# Shaping a minibinder for a sigma factor, one round at a time

A phenylalanine sits beside a tryptophan at the end of one target helix, offering a broad aromatic surface to an approaching binder. The target is an ECF-subfamily sigma-24 subunit of RNA polymerase from Pseudonocardiaceae, and its partner here is a 92-residue minibinder.

Target sequence: MTPGDSDDHAAAFGEFYHRERTRLFRFAAVMSPHLDHESAVQEAFVRAWRNWPAIAPGARRAWLVKTIRNLLVDQARRVERPSEVTDEVVARSRILVQRQREAETWHELNSTLAAIARLPDRLRTALVLRFWDFDDGEIADVLGCGRDSVRRYVSEARAQVSATVGNSERRVRGSRRGKGTT

Starting binder: MPEPMSPIEAVMSMLFLGPNLHLFFTKEEMIEALEEIKEDYAEEIGVSKEEIEEVIEEVEKVDWKEIYKSPVYFKLFKIGFKVLKALLGLPQ

Predicted starting complex, target first:
Amino acid sequence: MTPGDSDDHAAAFGEFYHRERTRLFRFAAVMSPHLDHESAVQEAFVRAWRNWPAIAPGARRAWLVKTIRNLLVDQARRVERPSEVTDEVVARSRILVQRQREAETWHELNSTLAAIARLPDRLRTALVLRFWDFDDGEIADVLGCGRDSVRRYVSEARAQVSATVGNSERRVRGSRRGKGTT
Amino acid sequence: MPEPMSPIEAVMSMLFLGPNLHLFFTKEEMIEALEEIKEDYAEEIGVSKEEIEEVIEEVEKVDWKEIYKSPVYFKLFKIGFKVLKALLGLPQ
């Protein structure tokens, strides 16, 4: 690499970093709210810098998403804290426990978010990226699959969340059915 | 040039990031997302445009850094959750 190439490389990377970092940070936080997603995003950008000439300009966002996903998967394997509710969930609960109706809405919301977080990684990635306005081709690139598989994954992700939330509602209703009727 | 945040990205980020949303969004960005939800999702989620406009007006008045202490915070999350349920095909 010549000095002129290095200067162009750094300028392009700097522009990309400033354009994308906040969006990728939000993606990482949504994917793994319980993990150190800040470190994952930082490390992904370090790796992107090292590999910058090898990453086609049109593929840079998908490459970073794939790298962040892999880093979060690695973090998950090293950390076993399944019982910890995120600080964000706890903070939301503090604000909304003033009314029973509000507390029930918060519980339903948190159950839905937890259902998304517990999706298998491939399904969760497809669903979240669809929400981030990635087209099926971009999602396919991240997952290493065909476009038709992406559509199936999003559909299956929705179905699994629906089933999980439905089971939670039945359990809550079961608790309430203990009250007598005459 | 940064791309505008879609209302869906805003909703998902808000729901997962919770009380720290002021670190990720400006008040103006949240109002823009609410305006788009009003126009594009109000009927589907069963919330009148007038109800969403009232929430927008409350957001305009709130101390953004302390939004989670305001009553409007629950209203924001309720609207966002209705949008999320629509996106997932879940019953309202």

That phenylalanine is the target's Phe131, and the binder meets it with both its first and fourth helices. Every structure and binding change below is a computational prediction, not an observation. Each round makes one or two replacements in the current lead, the best design so far, and is compared with it.

## Round 1: What does Y73F do?

Binder Tyr73, in helix 4, rests against the target's Ile95 and Trp106.

Result: The variant is expected to be a comparable binder, so the starting design remains the current lead. The phenylalanine touches target Leu96 instead, suggesting that the hydroxyl adds little.

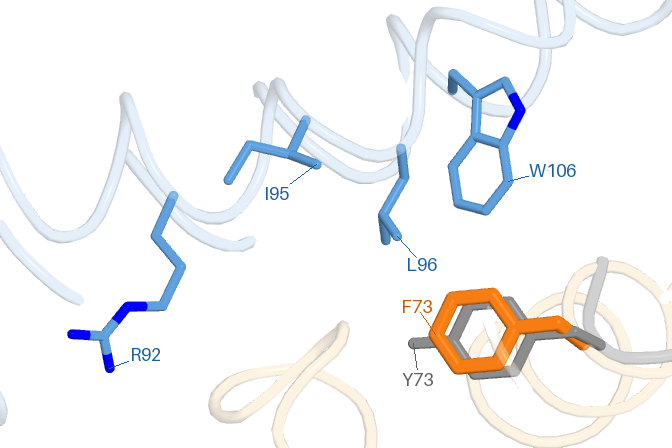
Y73F, with the old side chain in gray, the new one in orange, and target residues including Ile95, Leu96 and Trp106 in blue. Each close-up shows one of several predicted models, with close polar atoms joined by dashes; only those that persist from model to model count as bonds in the text.

## Round 2: How do F81R and L87G fare?

In helix 4, binder Phe81 lies against target Glu108, Leu109 and Thr112. Binder Leu87 touches target Phe131 and hydrogen-bonds through its backbone to Arg158.

Result: A much weaker binder is expected. The arginine meets target Asn110, the glycine only grazes Arg158, and the binder shifts position. Losing two hydrophobic side chains probably unseats the helix, though their shares cannot be separated.

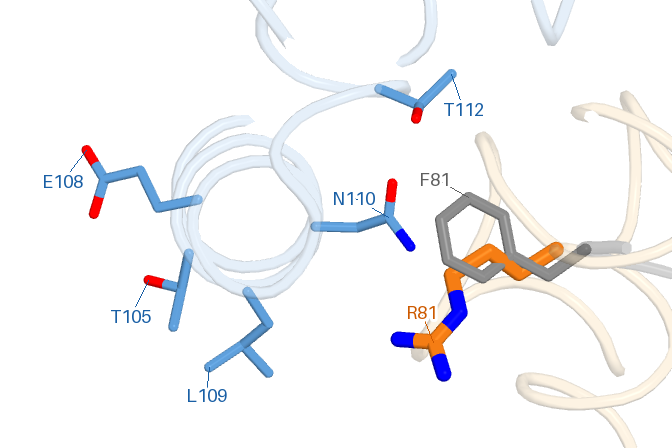
F81R beside target Glu108, Leu109, Asn110 and Thr112.

## Round 3: What follows from M1I and F74H?

The binder's terminal Met1 has no lasting target contact, while its Phe74, in helix 4, touches target Glu102, Thr105 and Trp106.

Result: Predicted binding is about the same. The isoleucine and histidine merely brush target Arg19 and Arg99, respectively, and the binder moves. The original ring seems less important than its contacts suggest.

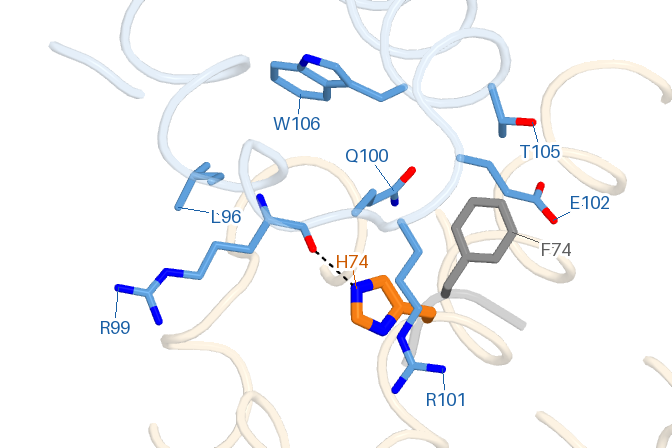
F74H near target Arg99, Glu102, Thr105 and Trp106.

## Round 4: What about E3K with L88Y?

Binder Glu3, in the opening loop, skims target Arg23 and Arg61. Binder Leu88, in helix 4, nestles against target Leu127 and Phe131.

Result: This variant is expected to be a far weaker binder. It cannot be placed reliably on the target, so its contacts are unknown. Tyrosine may crowd the leucine's niche, or lysine may repel the arginines.

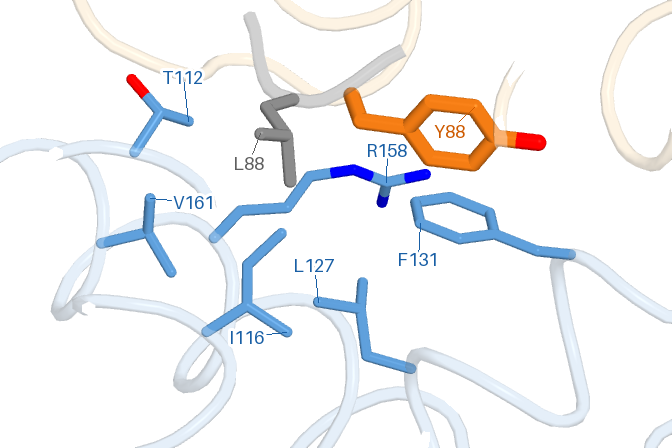
L88Y, overlaid on the current lead's pose, with target Leu127, Phe131 and Arg158.

## Round 5: What does L87Y change?

Binder Leu87 offers its side chain to target Phe131 and its backbone to Arg158.

Result: Expected binding holds level. Tyrosine keeps both interactions and adds a hydrogen bond to the backbone of target Arg130. Losses elsewhere, including binder Leu84's contact with target Ile116, may offset the gain.

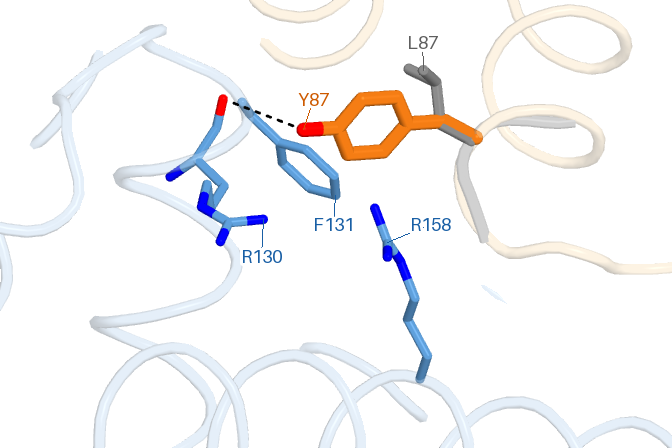
L87Y with target Arg130, Phe131 and Arg158.

## Round 6: Does L90I matter?

Binder Leu90, in the tail after helix 4, leans on target Ser162.

Result: The variant is expected to be a similar binder. Isoleucine retains that contact and reaches target Val165, so this edge appears to accept either shape.

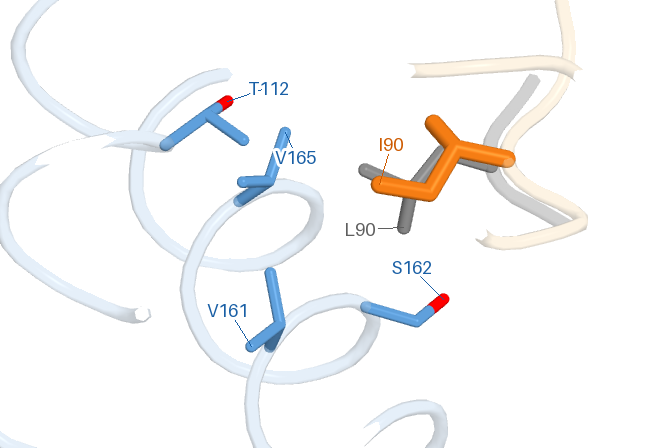
L90I beside target Ser162 and Val165.

## Round 7: How does F16Y compare?

Binder Phe16, in helix 1, sits against target Val30 and Leu113.

Result: No clear change in binding is predicted. Tyrosine touches the same pair, suggesting that the ring does the work and the hydroxyl is tolerated.

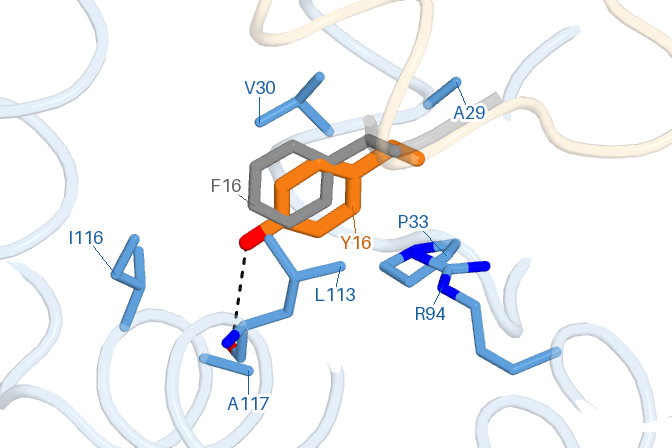
F16Y among target Val30, Leu113 and Ile116.

## Round 8: What happens with Y73A and F74V?

Both binder rings touch target Trp106. The first also meets target Ile95, and the second Glu102 and Thr105.

Result: A comparable binder is expected, and the starting design is still the current lead. Alanine makes no stable contact, while valine meets target Gln100. These two rings appear dispensable here.

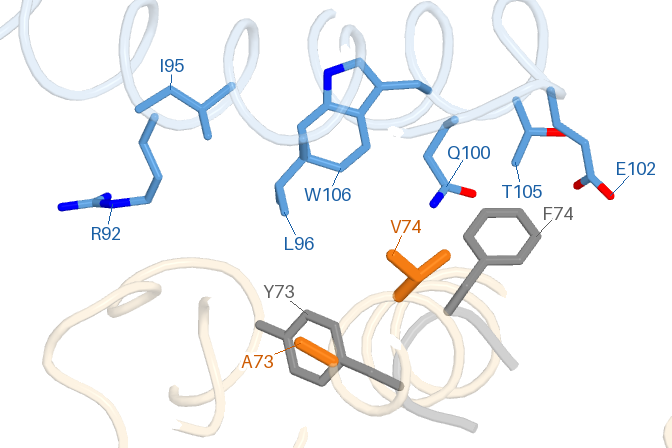
Y73A and F74V near target Ile95, Gln100 and Trp106.

## Round 9: What do F24Y and F77V do together?

The binder's loop residue Phe24 touches target Phe25 and Arg26, with a backbone hydrogen bond to the latter. Binder Phe77, in helix 4, covers target Trp106 and Leu109.

Result: The variant is expected to be a stronger binder and becomes the current lead. Tyrosine keeps the backbone bond, touches target Arg26 and Ala29, and hydrogen-bonds to His37. Valine retains only the Trp106 contact. A polar partner for the new hydroxyl is a plausible explanation, but neither replacement is tested alone.

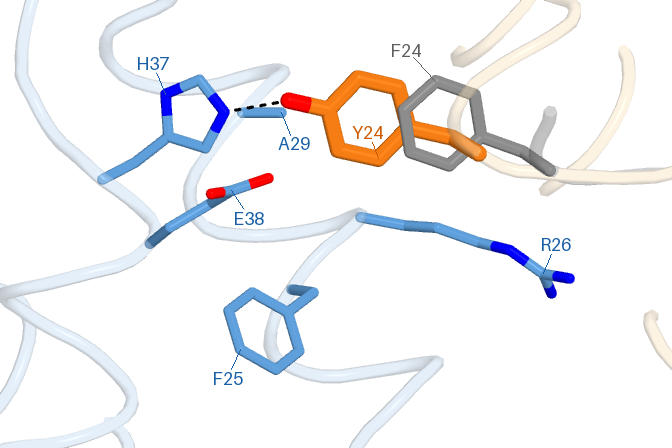
F24Y with target Phe25, Arg26, Ala29 and His37.

## Round 10: How about I8S with L23K?

Binder Ile8, in helix 1, rests on target Phe131. The binder's loop residue Leu23 has no persistent target contact.

Result: A stronger binder is expected, and both replacements carry forward. Serine still touches Phe131 and now hydrogen-bonds to its backbone, as does the backbone of binder Glu9. The lysine stays off the target. A small polar residue may let helix 1 settle closer, although exchanging leucine for lysine could help indirectly.

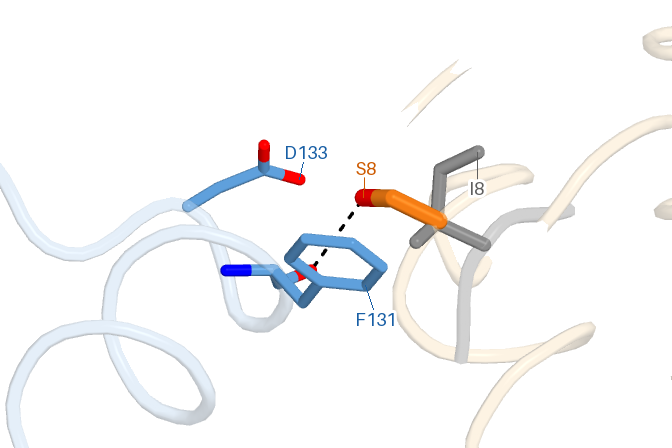
I8S beside target Phe131 and Asp133.

## Round 11: What comes of P19W and V77Y?

In the current lead, loop residue Pro19 touches target Arg92, and binder Val77 touches target Trp106.

Result: Predicted binding barely moves, so the current lead stays. Tryptophan meets target Ile95, and tyrosine spans Trp106 and Leu109. Restoring a ring at binder position 77 brings no evident benefit in this pairing.

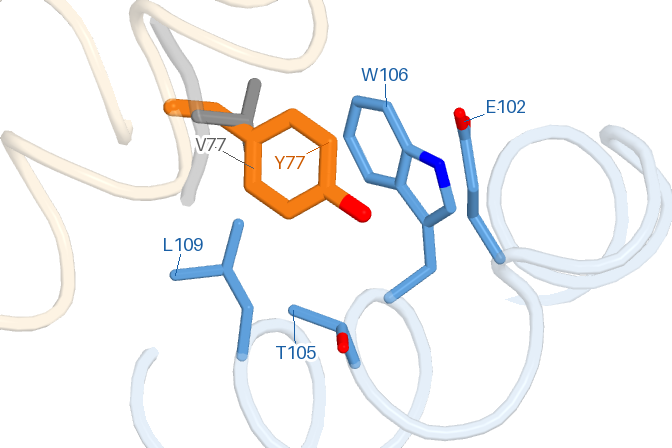
V77Y near target Trp106 and Leu109.

## Round 12: Where do S8F and F74V land?

Binder Ser8 touches target Phe131 and bonds to its backbone, while binder Phe74 contacts target Glu102, Thr105 and Trp106.

Result: The pair is expected to give a weaker binder. The new phenylalanine touches Phe131 without that hydrogen bond, valine keeps only Trp106, and binder Leu88 loses its contact with Phe131. Since F74V is tolerated in round 8, S8F is the likelier cause, though the backgrounds differ.

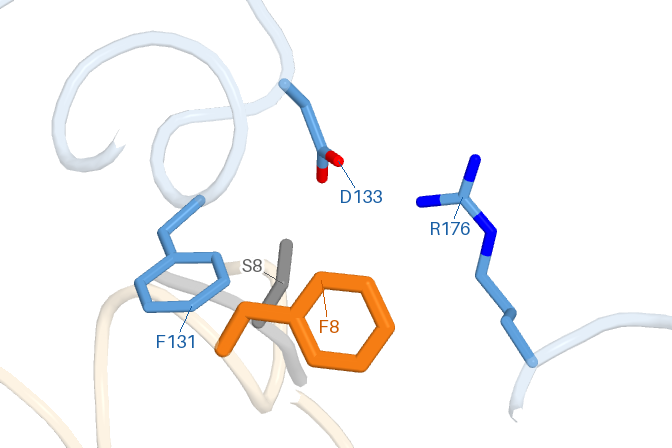
S8F with target Phe131, Asp133 and Arg176.

## Round 13: What is the effect of L87I and L88Q?

Both binder leucines touch target Phe131. The first also bonds through its backbone to target Arg158, and the second meets Leu127.

Result: This design is expected to be a weaker binder. Both new residues touch Phe131, but isoleucine loses the backbone bond, and glutamine leaves Leu127 to hydrogen-bond with Arg158. That polar contact may not repay the lost interactions.

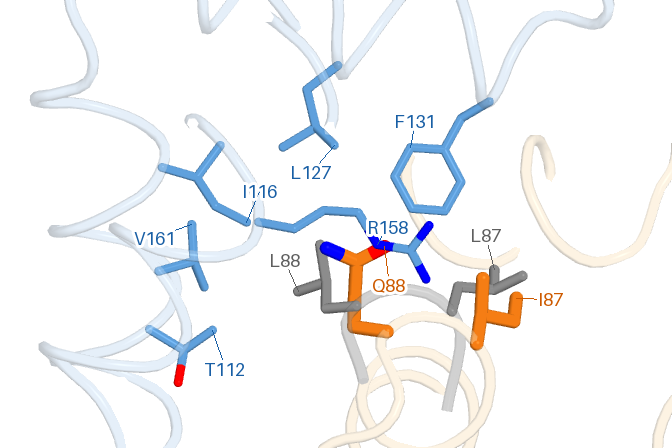
L87I and L88Q beside target Leu127, Phe131 and Arg158.

## Round 14: How do L84M and L88W compare?

In helix 4, binder Leu84 touches target Phe131, and binder Leu88 touches Leu127 and Phe131.

Result: A much weaker binder is expected. Methionine moves to target Thr112, while tryptophan keeps the leucine's partners and adds Ile116, Arg158 and Val161. Meanwhile, binder Met12 loses target Val30, and binder Leu15 loses Leu109 and Leu113. The added bulk may pry helix 1 away, a reminder to look beyond the replaced residue.

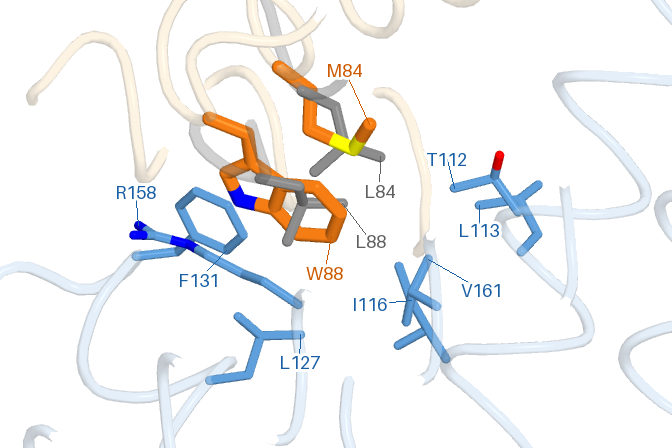
L84M and L88W among target Thr112, Ile116, Leu127 and Phe131.

## Round 15: What does S13I do?

Binder Ser13, in helix 1, scarcely reaches target Arg26, Val30 and Trp132.

Result: The variant is expected to be a stronger binder and takes over as the current lead. Isoleucine settles against target Arg26 and Trp132, with some contacts gained and others lost elsewhere. Its larger hydrophobic side chain probably fills space that serine leaves open.

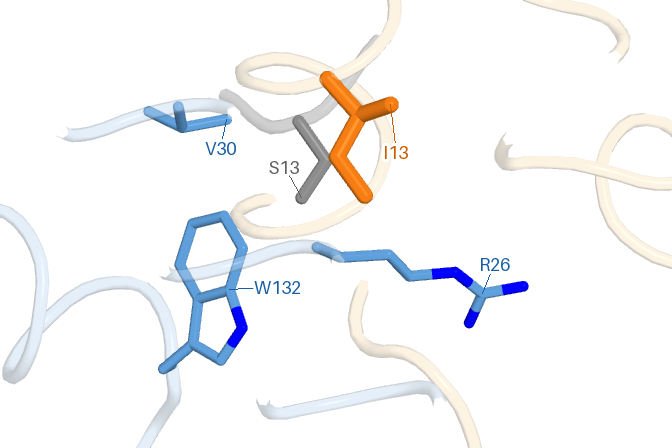
S13I with target Arg26, Val30 and Trp132.

## Round 16: What happens with L15Y and F81H?

Binder Leu15, in helix 1, touches target Leu109 and Leu113. Binder Phe81 lies across target Glu108, Leu109 and Thr112.

Result: A weaker binder is expected, so neither replacement is kept. Tyrosine retains both partners, while histidine touches Glu108 and Leu109 and hydrogen-bonds to Thr112. Both bring polar groups to a leucine-rich patch, where shedding water may cost more than the new bond returns.

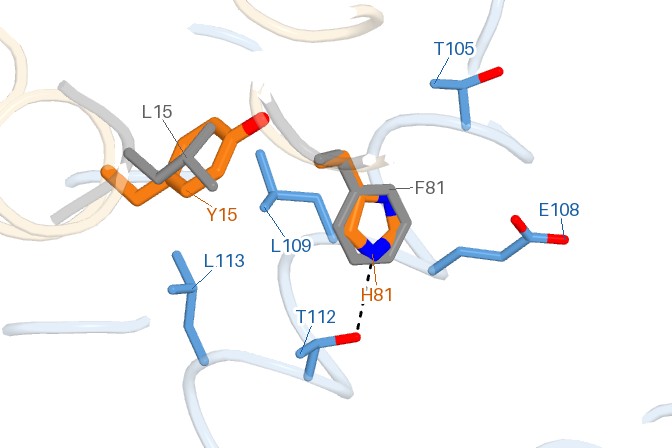
L15Y and F81H near target Glu108, Leu109, Thr112 and Leu113.

## What this target wants

The best design comes from round 15 and carries I8S, S13I, L23K, F24Y and F77V. It is expected to be a much stronger binder than the start, and its interface is predicted with confidence.

Final binder: MPEPMSPSEAVMIMLFLGPNLHKYFTKEEMIEALEEIKEDYAEEIGVSKEEIEEVIEEVEKVDWKEIYKSPVYFKLVKIGFKVLKALLGLPQ

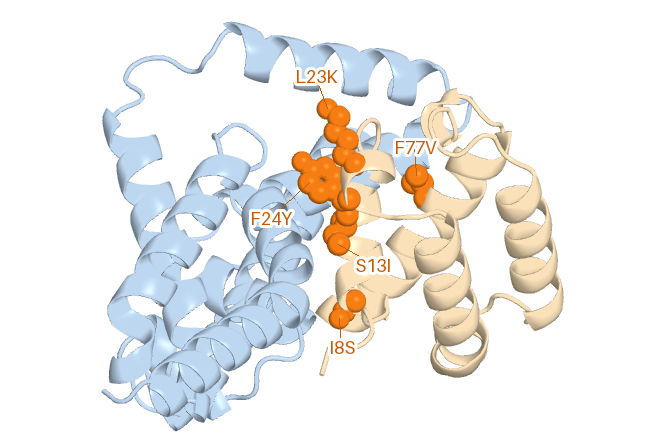
The whole final complex, with the target in pale blue, the binder in pale orange, and side chains that differ from the start as orange spheres.

The predictions favor a hydrophobic core spanning two binder helices. Binder Met12, Leu84, Leu87 and Leu88 surround target Phe131, while binder Leu15, Phe16 and Phe81 cover the patch around target Leu109 and Leu113. Salt bridges flank this core, linking binder Glu9, Glu29 and Lys85 to target Arg23, Arg26 and Glu108, respectively.

Around it, they favor isoleucine at binder position 13, the only gain traced to a single replacement. With less certainty, they favor a small hydrogen-bonding residue at 8 and a tyrosine at 24 that reaches target His37. Binder positions 73, 74, 77 and 90 look permissive, and 16 and 87 accept tyrosine.

The predictions disfavor designs with charged or polar residues at binder position 81, or bulky or polar substitutes for Leu88, although all that evidence comes from paired replacements. At those two sites, phenylalanine and leucine remain the favored choices, even when an alternative offers extra contacts.